# Sequence edits in a minibinder against a Paenibacillus PRD domain-containing protein

The target was a PRD domain-containing protein from Paenibacillus.

Target sequence: MSLNDRIELLFESEQVDRDTFEQTPNVLKKVEEFLELKLEEENAGSLTSHLMKAIQRIKTNEAVQTCSTALVQQALAKSEVYEFSLELLAPFNIHNSNLDAEAAFIASYLLSLTDEEEV

Starting binder sequence: LSYNELLRRLARATTQREKNRLIIATSAVALGGAGPRHARVFLEALRRFGGDKAKIIRFVGEQYTDPGAKDNAVDVAVILPGAL

Backbone model:
């Protein structure tokens, strides 16, 4: 299964709307540029699913407002990644919701990819 | 085993017994606590819808109300093998 196949499947299963489906490649391109890493199903399948669902929640005024204290503290320890995650989600925040929890979840996936890049 | 390693093993499983064991283990890690209970949700979806992954994912996503649990359940459902 390719990453694009996963994106199509989430749209076909009605997990996201057409706009979110169409925007996802551009969102992933921003992630690739930030991490300097090509995203594929093997390394970014779970990230992609969670990112699409987060975007959809934000667009429909359903942004998660709670996450574990440990997850927030982990995200804040790597503030560059967390700030990027906030900026990544911001264009979809048409309801002016608090994005802290959603960004912390996304940052946790991004940190796992950067840890694999260390030598 | 980590969540990602369980997902990779589930994607490669070839026997129904191994698939069932990995669904239980993956569900326990992804959704917390009651792995066998979560596994019954996924196995029922496979029984009802066979290889129709879109219907499986929609069904599985509807079984949970917590956003984190929904996201994890959907992620597991995406990689489920075809029919039982």
């Amino acid at each position: 299964m390719s990453l694009n196949d996963r994106i199509e499947l989430l749209f076909e299963s009605e997990q996201v709307d057409r706009d979110t489906f169409e925007q996802t490649p551009n969102v992933l391109k921003k992630v690739e540029e930030f991490l300097e890493l090509k995203l594929e199903e093997e390394n970014a399948g779970s990230l992609t699913s969670h990112l699409m669902k987060a975007i959809q929640r934000i667009k429909t005024n359903e942004a998660v407002q709670t996450c574990s204290t440990a997850l927030v503290q982990q995200a804040l320890a790597k503030s560059e990644v967390y700030e990027f995650s906030l900026e990544l989600l911001a264009p979809f925040n048409i309801h002016n919701s608090n994005l802290d929890a959603e960004a912390a979840f996304i940052a946790s996936y991004l940190l796992s990819l950067t840890d694999e890049e260390e030598v | 085993l980590s969540y990602n390693e369980l997902l990779r093993r589930l994607a490669r499983a070839t026997t129904q017994r191994e698939k069932n064991r990995l669904i239980i283990a993956t569900s326990a890690v992804a959704l917390g606590g009651a792995g066998p209970r979560h596994a019954r949700v996924f196995l029922e979806a496979l029984r009802r819808f066979g290889g129709d992954k879109a219907k499986i994912i929609r069904f599985v996503g509807e079984q949970y109300t917590d956003p984190g649990a929904k996201d994890n359940a959907v992620d597991v459902a995406v990689i489920l093998p075809g029919a039982l």

All structures and changes in binding described here were predicted, not measured.

Round 1. P67I and D71G were made in helix 5 of the starting binder, the first template. Pro67 had rested against target Arg57 and Val64, while Asp71 had contacted target His50 and Lys53 and formed a salt bridge with Arg57. The predicted outcome was a large loss of binding, and the edits were dropped. No reliable bound arrangement emerged. Glycine removed a charge and tends to destabilize helices, but losing the proline may also have mattered.

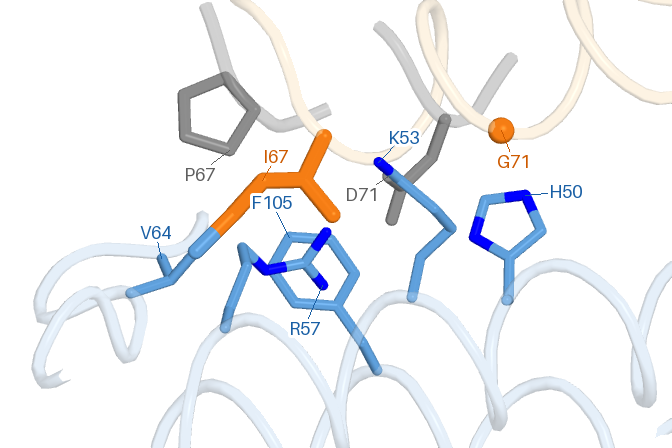
P67I and D71G are shown with old side chains in gray, new ones in orange, and target His50, Lys53, Arg57, Val64 and Phe105 in blue. Dashes in these pictures mark polar contacts in a single prediction; the text counts only contacts that most of the models share.

Round 2. K53I and A54Y altered binder helix 4, where Lys53 had lain against target Leu9, and Ala54 against target Glu12 and Ser13. The pair severely impaired predicted binding and was discarded. The variant could not be placed with confidence. Tyrosine may have been too bulky for the alanine's space, although its effect was not separated from that of K53I.

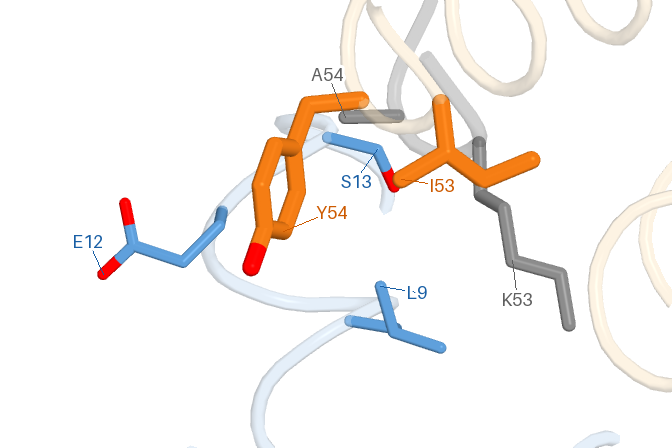
K53I and A54Y are shown with target Leu9, Glu12 and Ser13.

Round 3. D71L replaced the binder aspartate paired with target Arg57, and V78R replaced a valine that had contacted target Met1 and Arg6. When introduced into the template, these edits greatly weakened modelled binding and were not kept. The binder's position became uncertain. Charge offered a plausible reason, since one edit removed an acid from a basic patch and the other put a positive charge near Arg6.

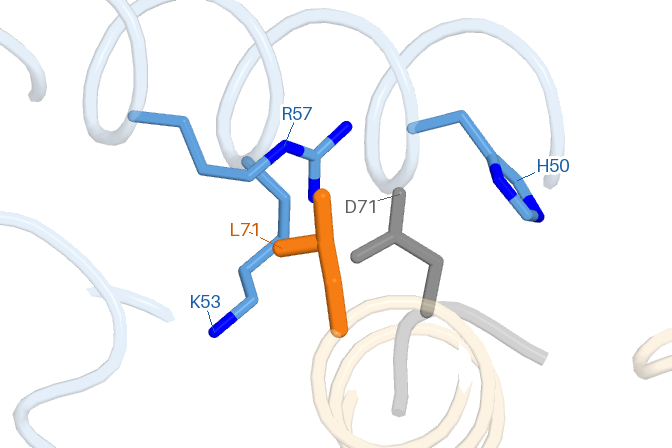
D71L is shown with target His50, Lys53 and Arg57, with the variant superimposed on the template's pose.

Round 4. A54T enlarged the binder alanine beside target Glu12 and Ser13. D75S shortened a helix 5 aspartate that had formed a salt bridge with target Arg6 and a hydrogen bond with target Ser46. After these edits, predicted affinity was about the same, and the template stood. Thr54 kept the alanine's contacts, and Ser75 hydrogen-bonded to Arg6, perhaps offsetting the lost salt bridge. Binder Arg58 and Val78 gained contacts with target Ser13 and Leu10, respectively, while binder Ile57 lost target Leu9.

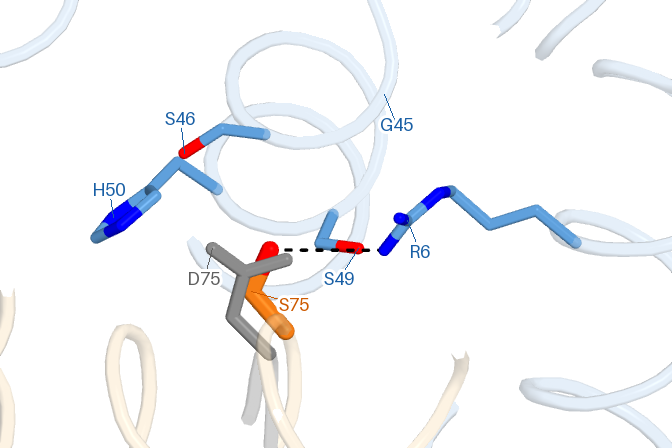
D75S is shown with target Arg6, Gly45, Ser46, Ser49 and His50.

Round 5. R8A removed a binder helix 1 arginine that had grazed target Glu42, and D71S removed the carboxylate facing target His50, Lys53 and Arg57. The computed outcome for target engagement was a loss, so neither edit was retained. No dependable complex was obtained. Given how marginal the Arg8 contact had been, serine's inability to form the salt bridge seemed the likelier cause.

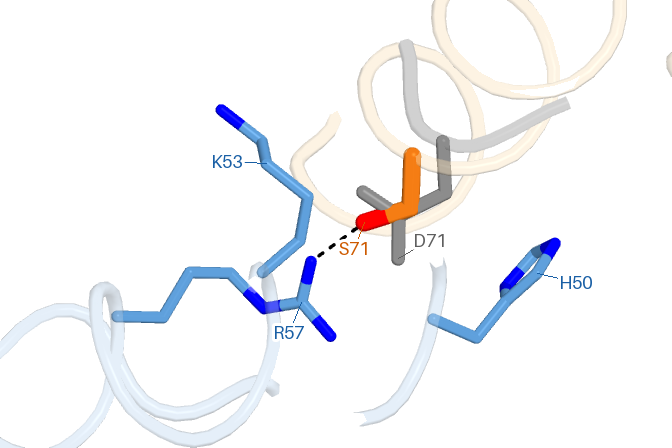
D71S is shown with target His50, Lys53 and Arg57.

Round 6. R8P replaced the same binder arginine near target Glu42, while N72L replaced a helix 5 asparagine hydrogen-bonded to target His50. The pair was of interest for leaving predicted binding essentially unmoved, and the template was unchanged. Pro8 made no lasting target contact, and Leu72 only brushed target Tyr109. Binder Asp71 gained a hydrogen bond to His50, which may have compensated for the one lost.

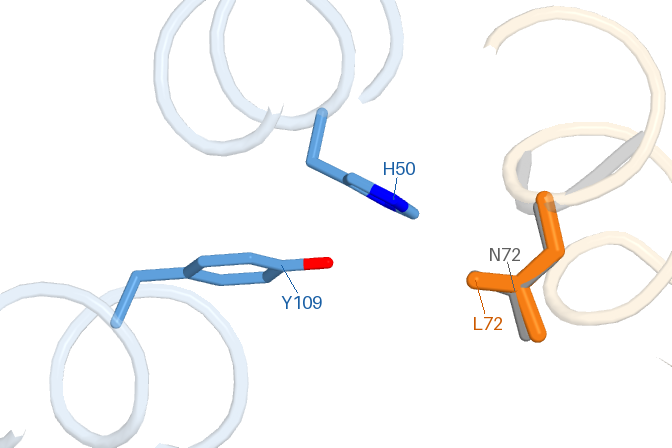
N72L is shown with target His50 and Tyr109.

Round 7. R58K and D71Y changed the binder's side of its salt bridges to target Glu14 and Arg57, respectively. Once introduced, they sharply impaired predicted binding and were set aside. The contacts could not be assigned reliably. Lysine preserved the positive charge on helix 4, so suspicion fell mainly on exchanging a small acid for a large neutral ring.

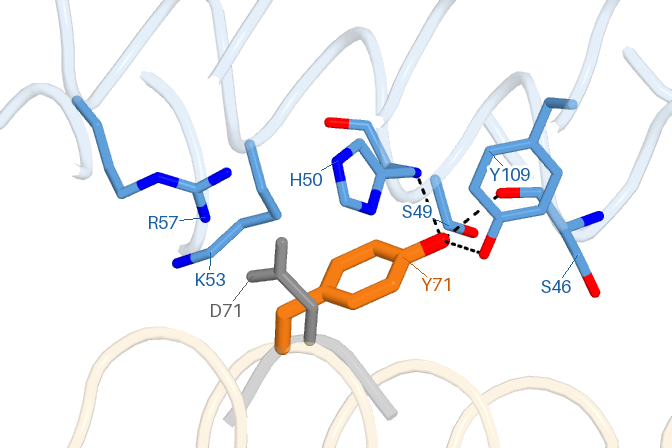
D71Y is shown with target Ser46, Ser49, His50, Lys53, Arg57 and Tyr109.

Round 8. A54G removed the binder methyl group lying against target Glu12 and Ser13, and N72I removed the amide bonded to target His50. Afterward, the expected affinity was lower, and the template was retained. Gly54 scarcely reached Ser13 and Ile72 had no persistent partner, although binder Asp75 gained a hydrogen bond to target Ser49. Because leucine had been tolerated at position 72, reduced packing or helix stability from glycine was plausible, though branched isoleucine may have contributed.

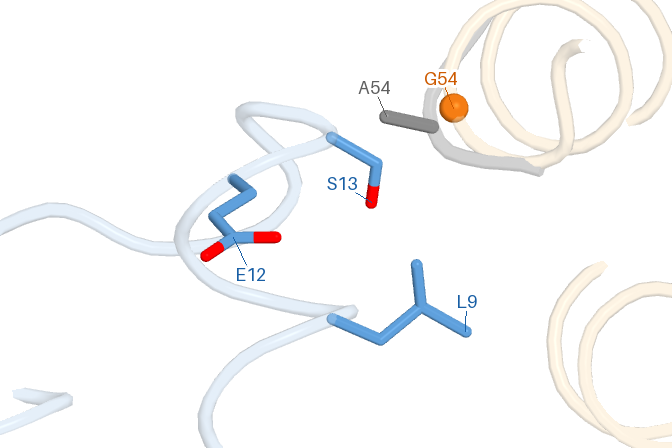
A54G is shown with target Leu9, Glu12 and Ser13.

Round 9. N72H and D75L replaced binder Asn72, which had bonded to target His50, and Asp75, which had engaged target Arg6 and Ser46. The predicted result was a large loss of binding, and both edits were dropped. No trustworthy binding geometry was found. Unlike aspartate or serine, leucine offered no side-chain hydrogen bond to this polar site, which probably accounted for part of the loss.

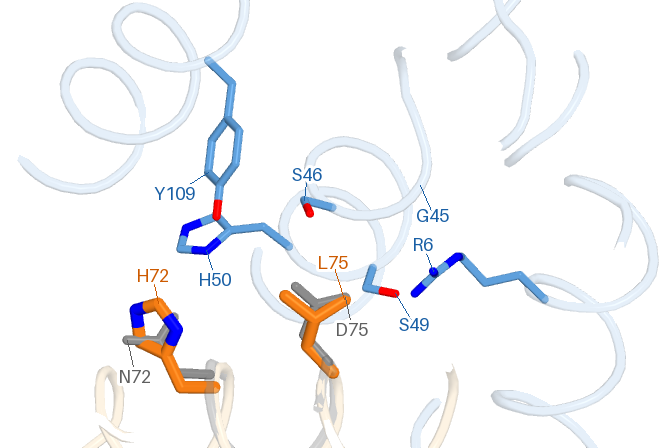
N72H and D75L are shown with target Arg6, Ser46, Ser49, His50 and Tyr109.

Round 10. D71E lengthened the binder acid paired with target Arg57, and I79T replaced a helix 5 isoleucine in light contact with target Met1 and Arg6. The pair merited attention because it impaired modelled binding despite conserving charge, and it was not adopted. The bound orientation was uncertain. Position 71 may have required aspartate's shorter reach, although an effect of Thr79 could not be excluded.

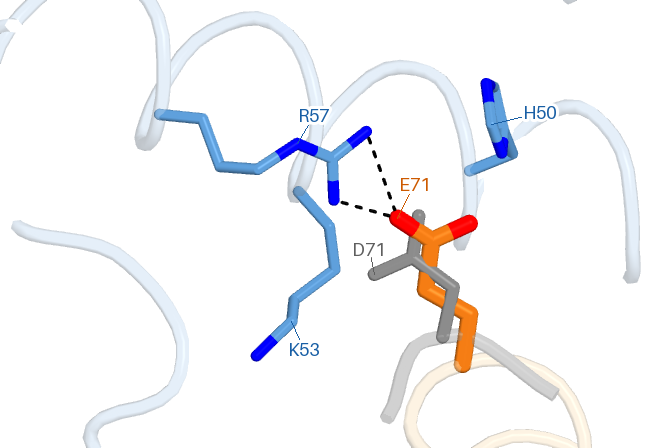
D71E is shown with target His50, Lys53 and Arg57.

Round 11. D75A removed the binder carboxylate held by target Arg6 and Ser46, and V78I enlarged the valine against target Met1 and Arg6. When placed in the template, the edits reduced predicted binding and were discarded. Ala75 only skimmed target Arg6 and Ser49. Ile78 additionally reached target Leu10, and binder Asp71 bonded to target His50, but these gains apparently did not replace the polar contacts at position 75.

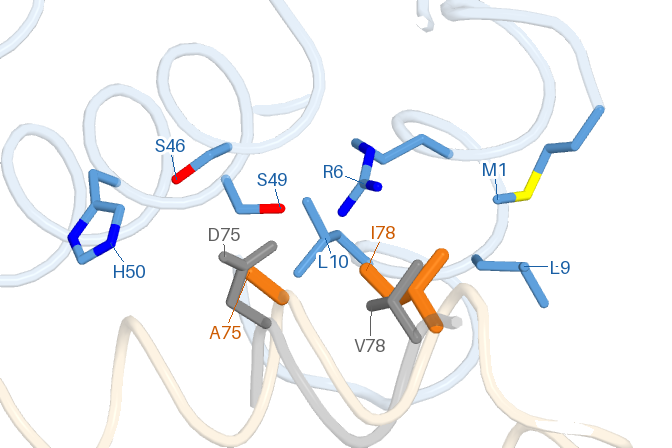
D75A and V78I are shown with target Met1, Arg6, Leu10, Ser46 and Ser49.

Round 12. I57V trimmed a binder helix 4 residue lying against target Leu9, Ser13 and Gln15. G68H added a side chain in helix 5, where glycine had made no consistent target contact. After these edits, predicted affinity was higher, and the variant became the template. Val57 kept the same partners, while His68 settled against target Val64 and Phe105. Covering this hydrophobic surface was the likelier source of the gain, though neither edit was tested alone.

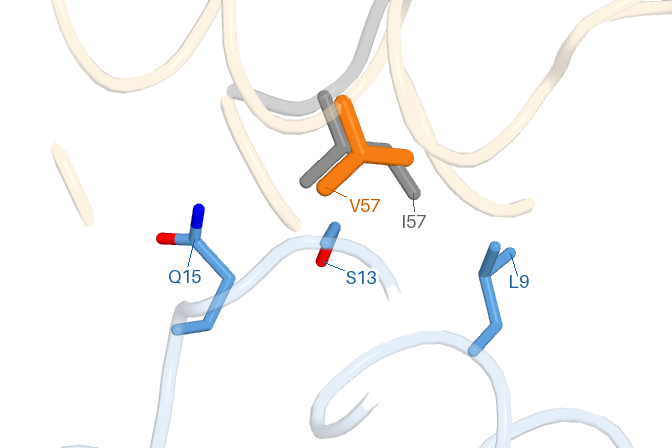
I57V is shown with target Leu9, Ser13 and Gln15.

Round 13. H68L replaced the new binder histidine against target Val64 and Phe105, and I79S replaced an isoleucine loosely touching target Met1, Arg6 and Glu41. The computed outcome was an improvement in binding, and both edits were carried forward. Leu68 lay against Phe105, Ser79 grazed Arg6, and binder Asp75 gained contact with target His50. Nonpolar leucine may have suited the phenyl ring better, while serine may have suited its charged surroundings.

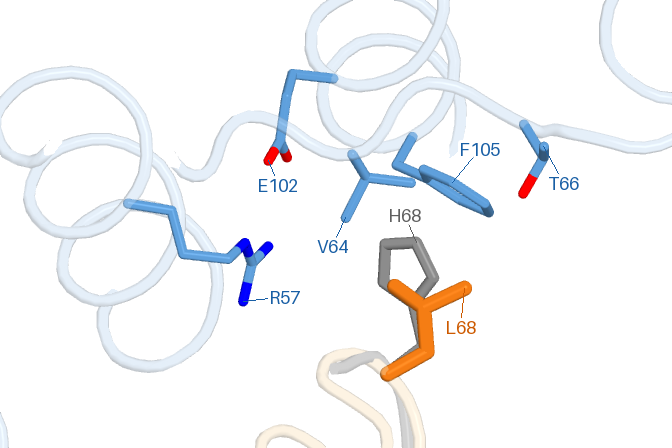
H68L is shown with target Arg57, Val64, Thr66, Glu102 and Phe105.

Round 14. A11K in binder helix 1 and K55A in helix 4 changed residues that had no sustained contact with the target. The pair left predicted binding about where it was and was not adopted. Lys11 formed a salt bridge with target Glu41 but also approached the positive charge of target Arg6, so attraction and repulsion may have cancelled. Ala55 remained without a regular partner.

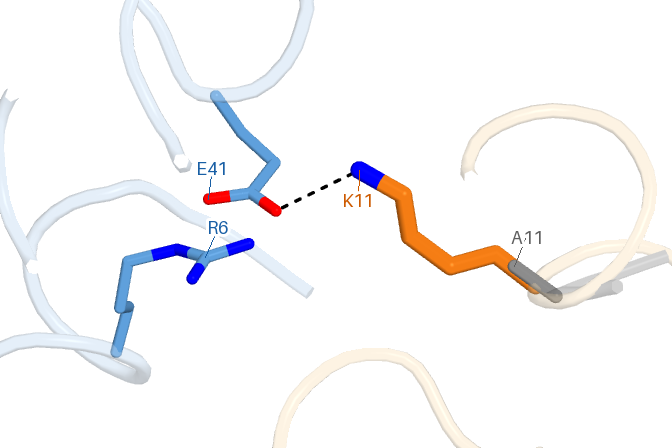
A11K is shown with target Arg6 and Glu41.

Round 15. R58Y replaced the binder arginine that had contacted target Ser13 and paired with Glu14, and D71N neutralized the aspartate paired with target Arg57. Introduced together, they greatly impaired modelled binding, and the template stood. No convincing placement of the binder resulted. Asparagine nearly preserved aspartate's shape, which suggested that charge mattered, but the loss could have arisen at either salt bridge.

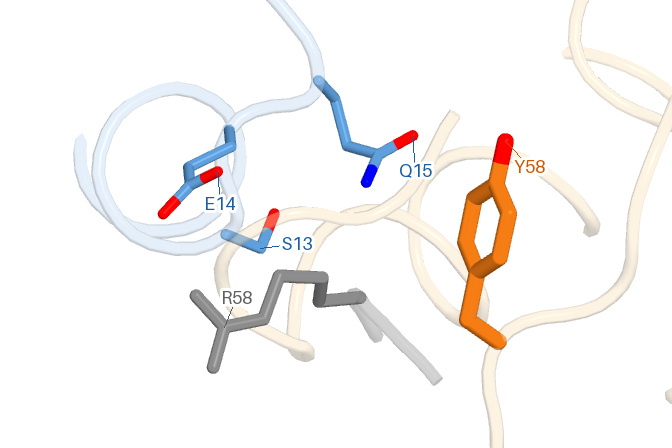
R58Y is shown with target Ser13, Glu14 and Gln15, with the variant superimposed on the template's pose.

Round 16. K53Y replaced the binder lysine lying against target Leu9, and P81A replaced a helix 5 proline with no stable target contact. After these edits, predicted affinity was much higher, and the variant became the template. Tyr53 rested on Leu9, which Ala81 also touched lightly. Binder Asn4 gained a hydrogen bond to the backbone of target Glu42, binder Arg8 a salt bridge with Glu42, and binder Asp75 a backbone hydrogen bond to target Arg6. Binder Ala54 and Val57 lost contact with target Ser13 and Gln15, respectively. The ring may have covered Leu9 better, and removing proline may have steadied the helix, but their contributions were not separable.

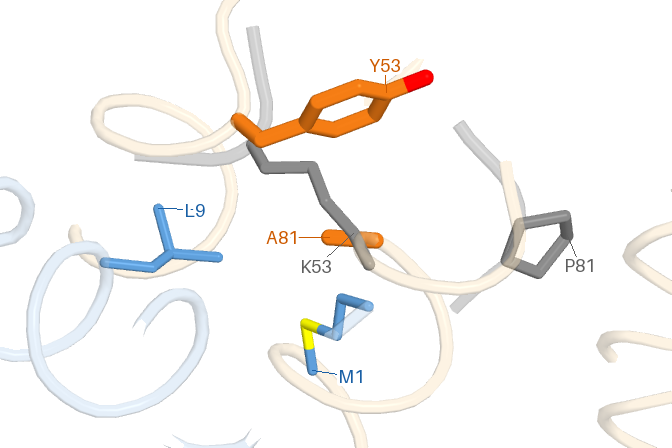
K53Y and P81A are shown with target Met1 and Leu9.

Round 17. D71Y and D75Y replaced the binder acids paired with target Arg57 and Arg6, with Asp75 by then also bonded to target Ser46 and Ser49. The predicted outcome for engagement was a large loss, and the edits were dropped. Tyr71 hydrogen-bonded to target Tyr109 and the Ser46 backbone, and Tyr75 lay across target Arg6, Gly45, Ser46 and Ser49. These contacts apparently could not make up for losing both salt bridges and the bond from binder Asn72 to target His50.

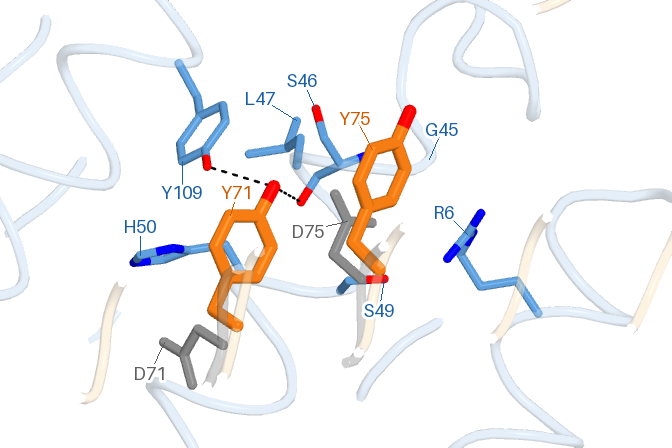
D71Y and D75Y are shown with target Arg6, Gly45, Ser46, Ser49, His50 and Tyr109.

Round 18. P67Q replaced the binder proline against target Arg57 and Val64, and A81Y enlarged the alanine that had grazed target Leu9. The pair was notable for severely impairing computed binding and was not kept. Gln67 retained only Arg57, and Tyr81 found no lasting partner. The bond from binder Asn4 to target Glu42 and the backbone bond from binder Asp75 to target Arg6 also disappeared, suggesting that the binder sat differently.

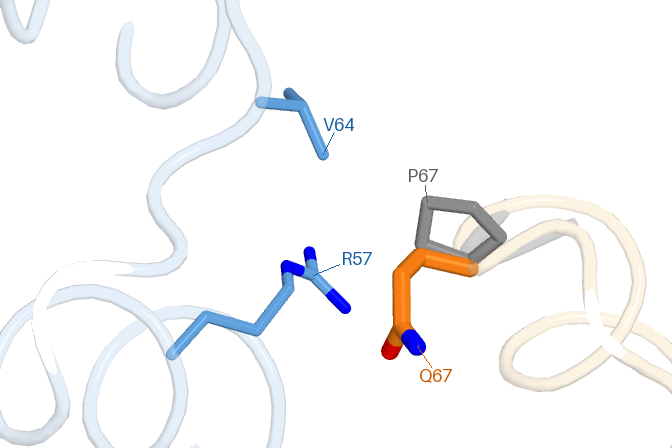
P67Q is shown with target Arg57 and Val64.

Round 19. N4H replaced the binder helix 1 asparagine bonded to the backbone of target Glu42, and R58Y replaced the arginine engaging target Ser13 and Glu14. When introduced, these edits had no appreciable effect on predicted binding, and the template stood. His4 only brushed Glu42, while Tyr58 stayed against Ser13 and Glu14 without a salt bridge. That bridge therefore seemed dispensable, pointing to D71N as the main liability in round 15, although the templates differed.

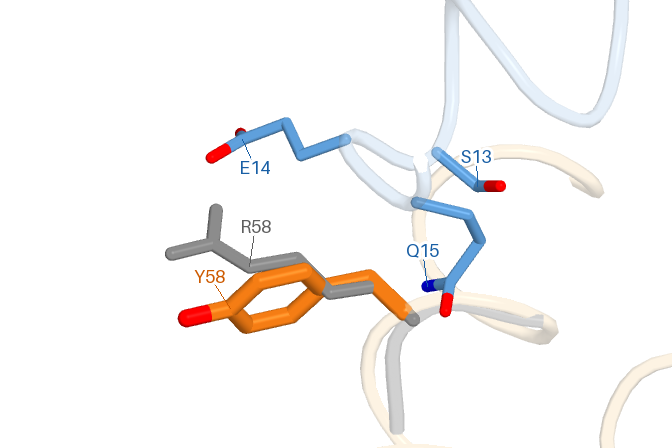
R58Y is shown with target Ser13, Glu14 and Gln15.

The best design overall was that of round 16, which differed from the start by K53Y, I57V, G68L, I79S and P81A. Its predicted binding was far better than the starting binder's, and its interface was modelled with confidence.

Final binder sequence: LSYNELLRRLARATTQREKNRLIIATSAVALGGAGPRHARVFLEALRRFGGDYAKIVRFVGEQYTDPLAKDNAVDVAVSLAGAL

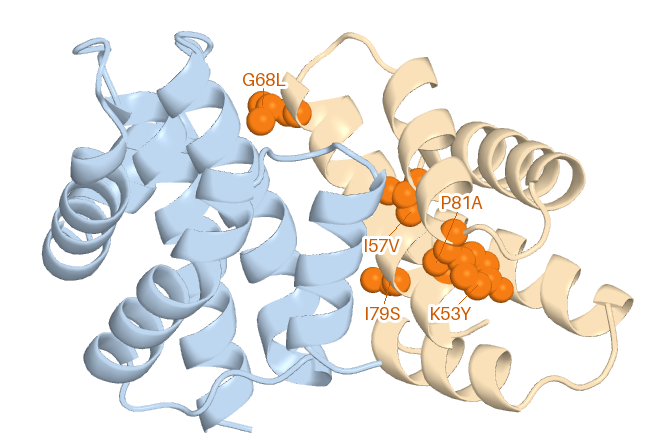
The final complex is shown with the target in pale blue, the binder in pale orange, and side chains that differ from the start as orange spheres.

The predictions favored an acidic center on binder helix 5. Asp71, facing target His50, Lys53 and Arg57, appeared the least replaceable residue: every variant that changed it fared worse, even with glutamate or asparagine, although each carried a second edit. Position 75 favored a small hydrogen-bonding side chain near target Arg6, with aspartate also bonding to Ser46 and Ser49. Serine was tolerated there, whereas alanine, leucine and tyrosine accompanied losses.

Around this center, the predictions favored nonpolar packing. Binder Pro67 lay against target Arg57 and Val64, and binder Leu68 against target Phe105. Binder Tyr53, Val57 and Val78 gathered around target Leu9. Small residues completed the preferred surface, with alanine or threonine at binder position 54, alanine at 81, and serine at 79, which bonded to target Arg6 in the final design. The polar bonds of binder Asn4, Arg58 and Asn72 seemed more negotiable. With the caution that all edits came in pairs, the predictions argued chiefly against replacing Asp71 or Pro67, putting tyrosine at 54 or 81, glycine at 54 or arginine at 78, and making position 75 bulky or nonpolar.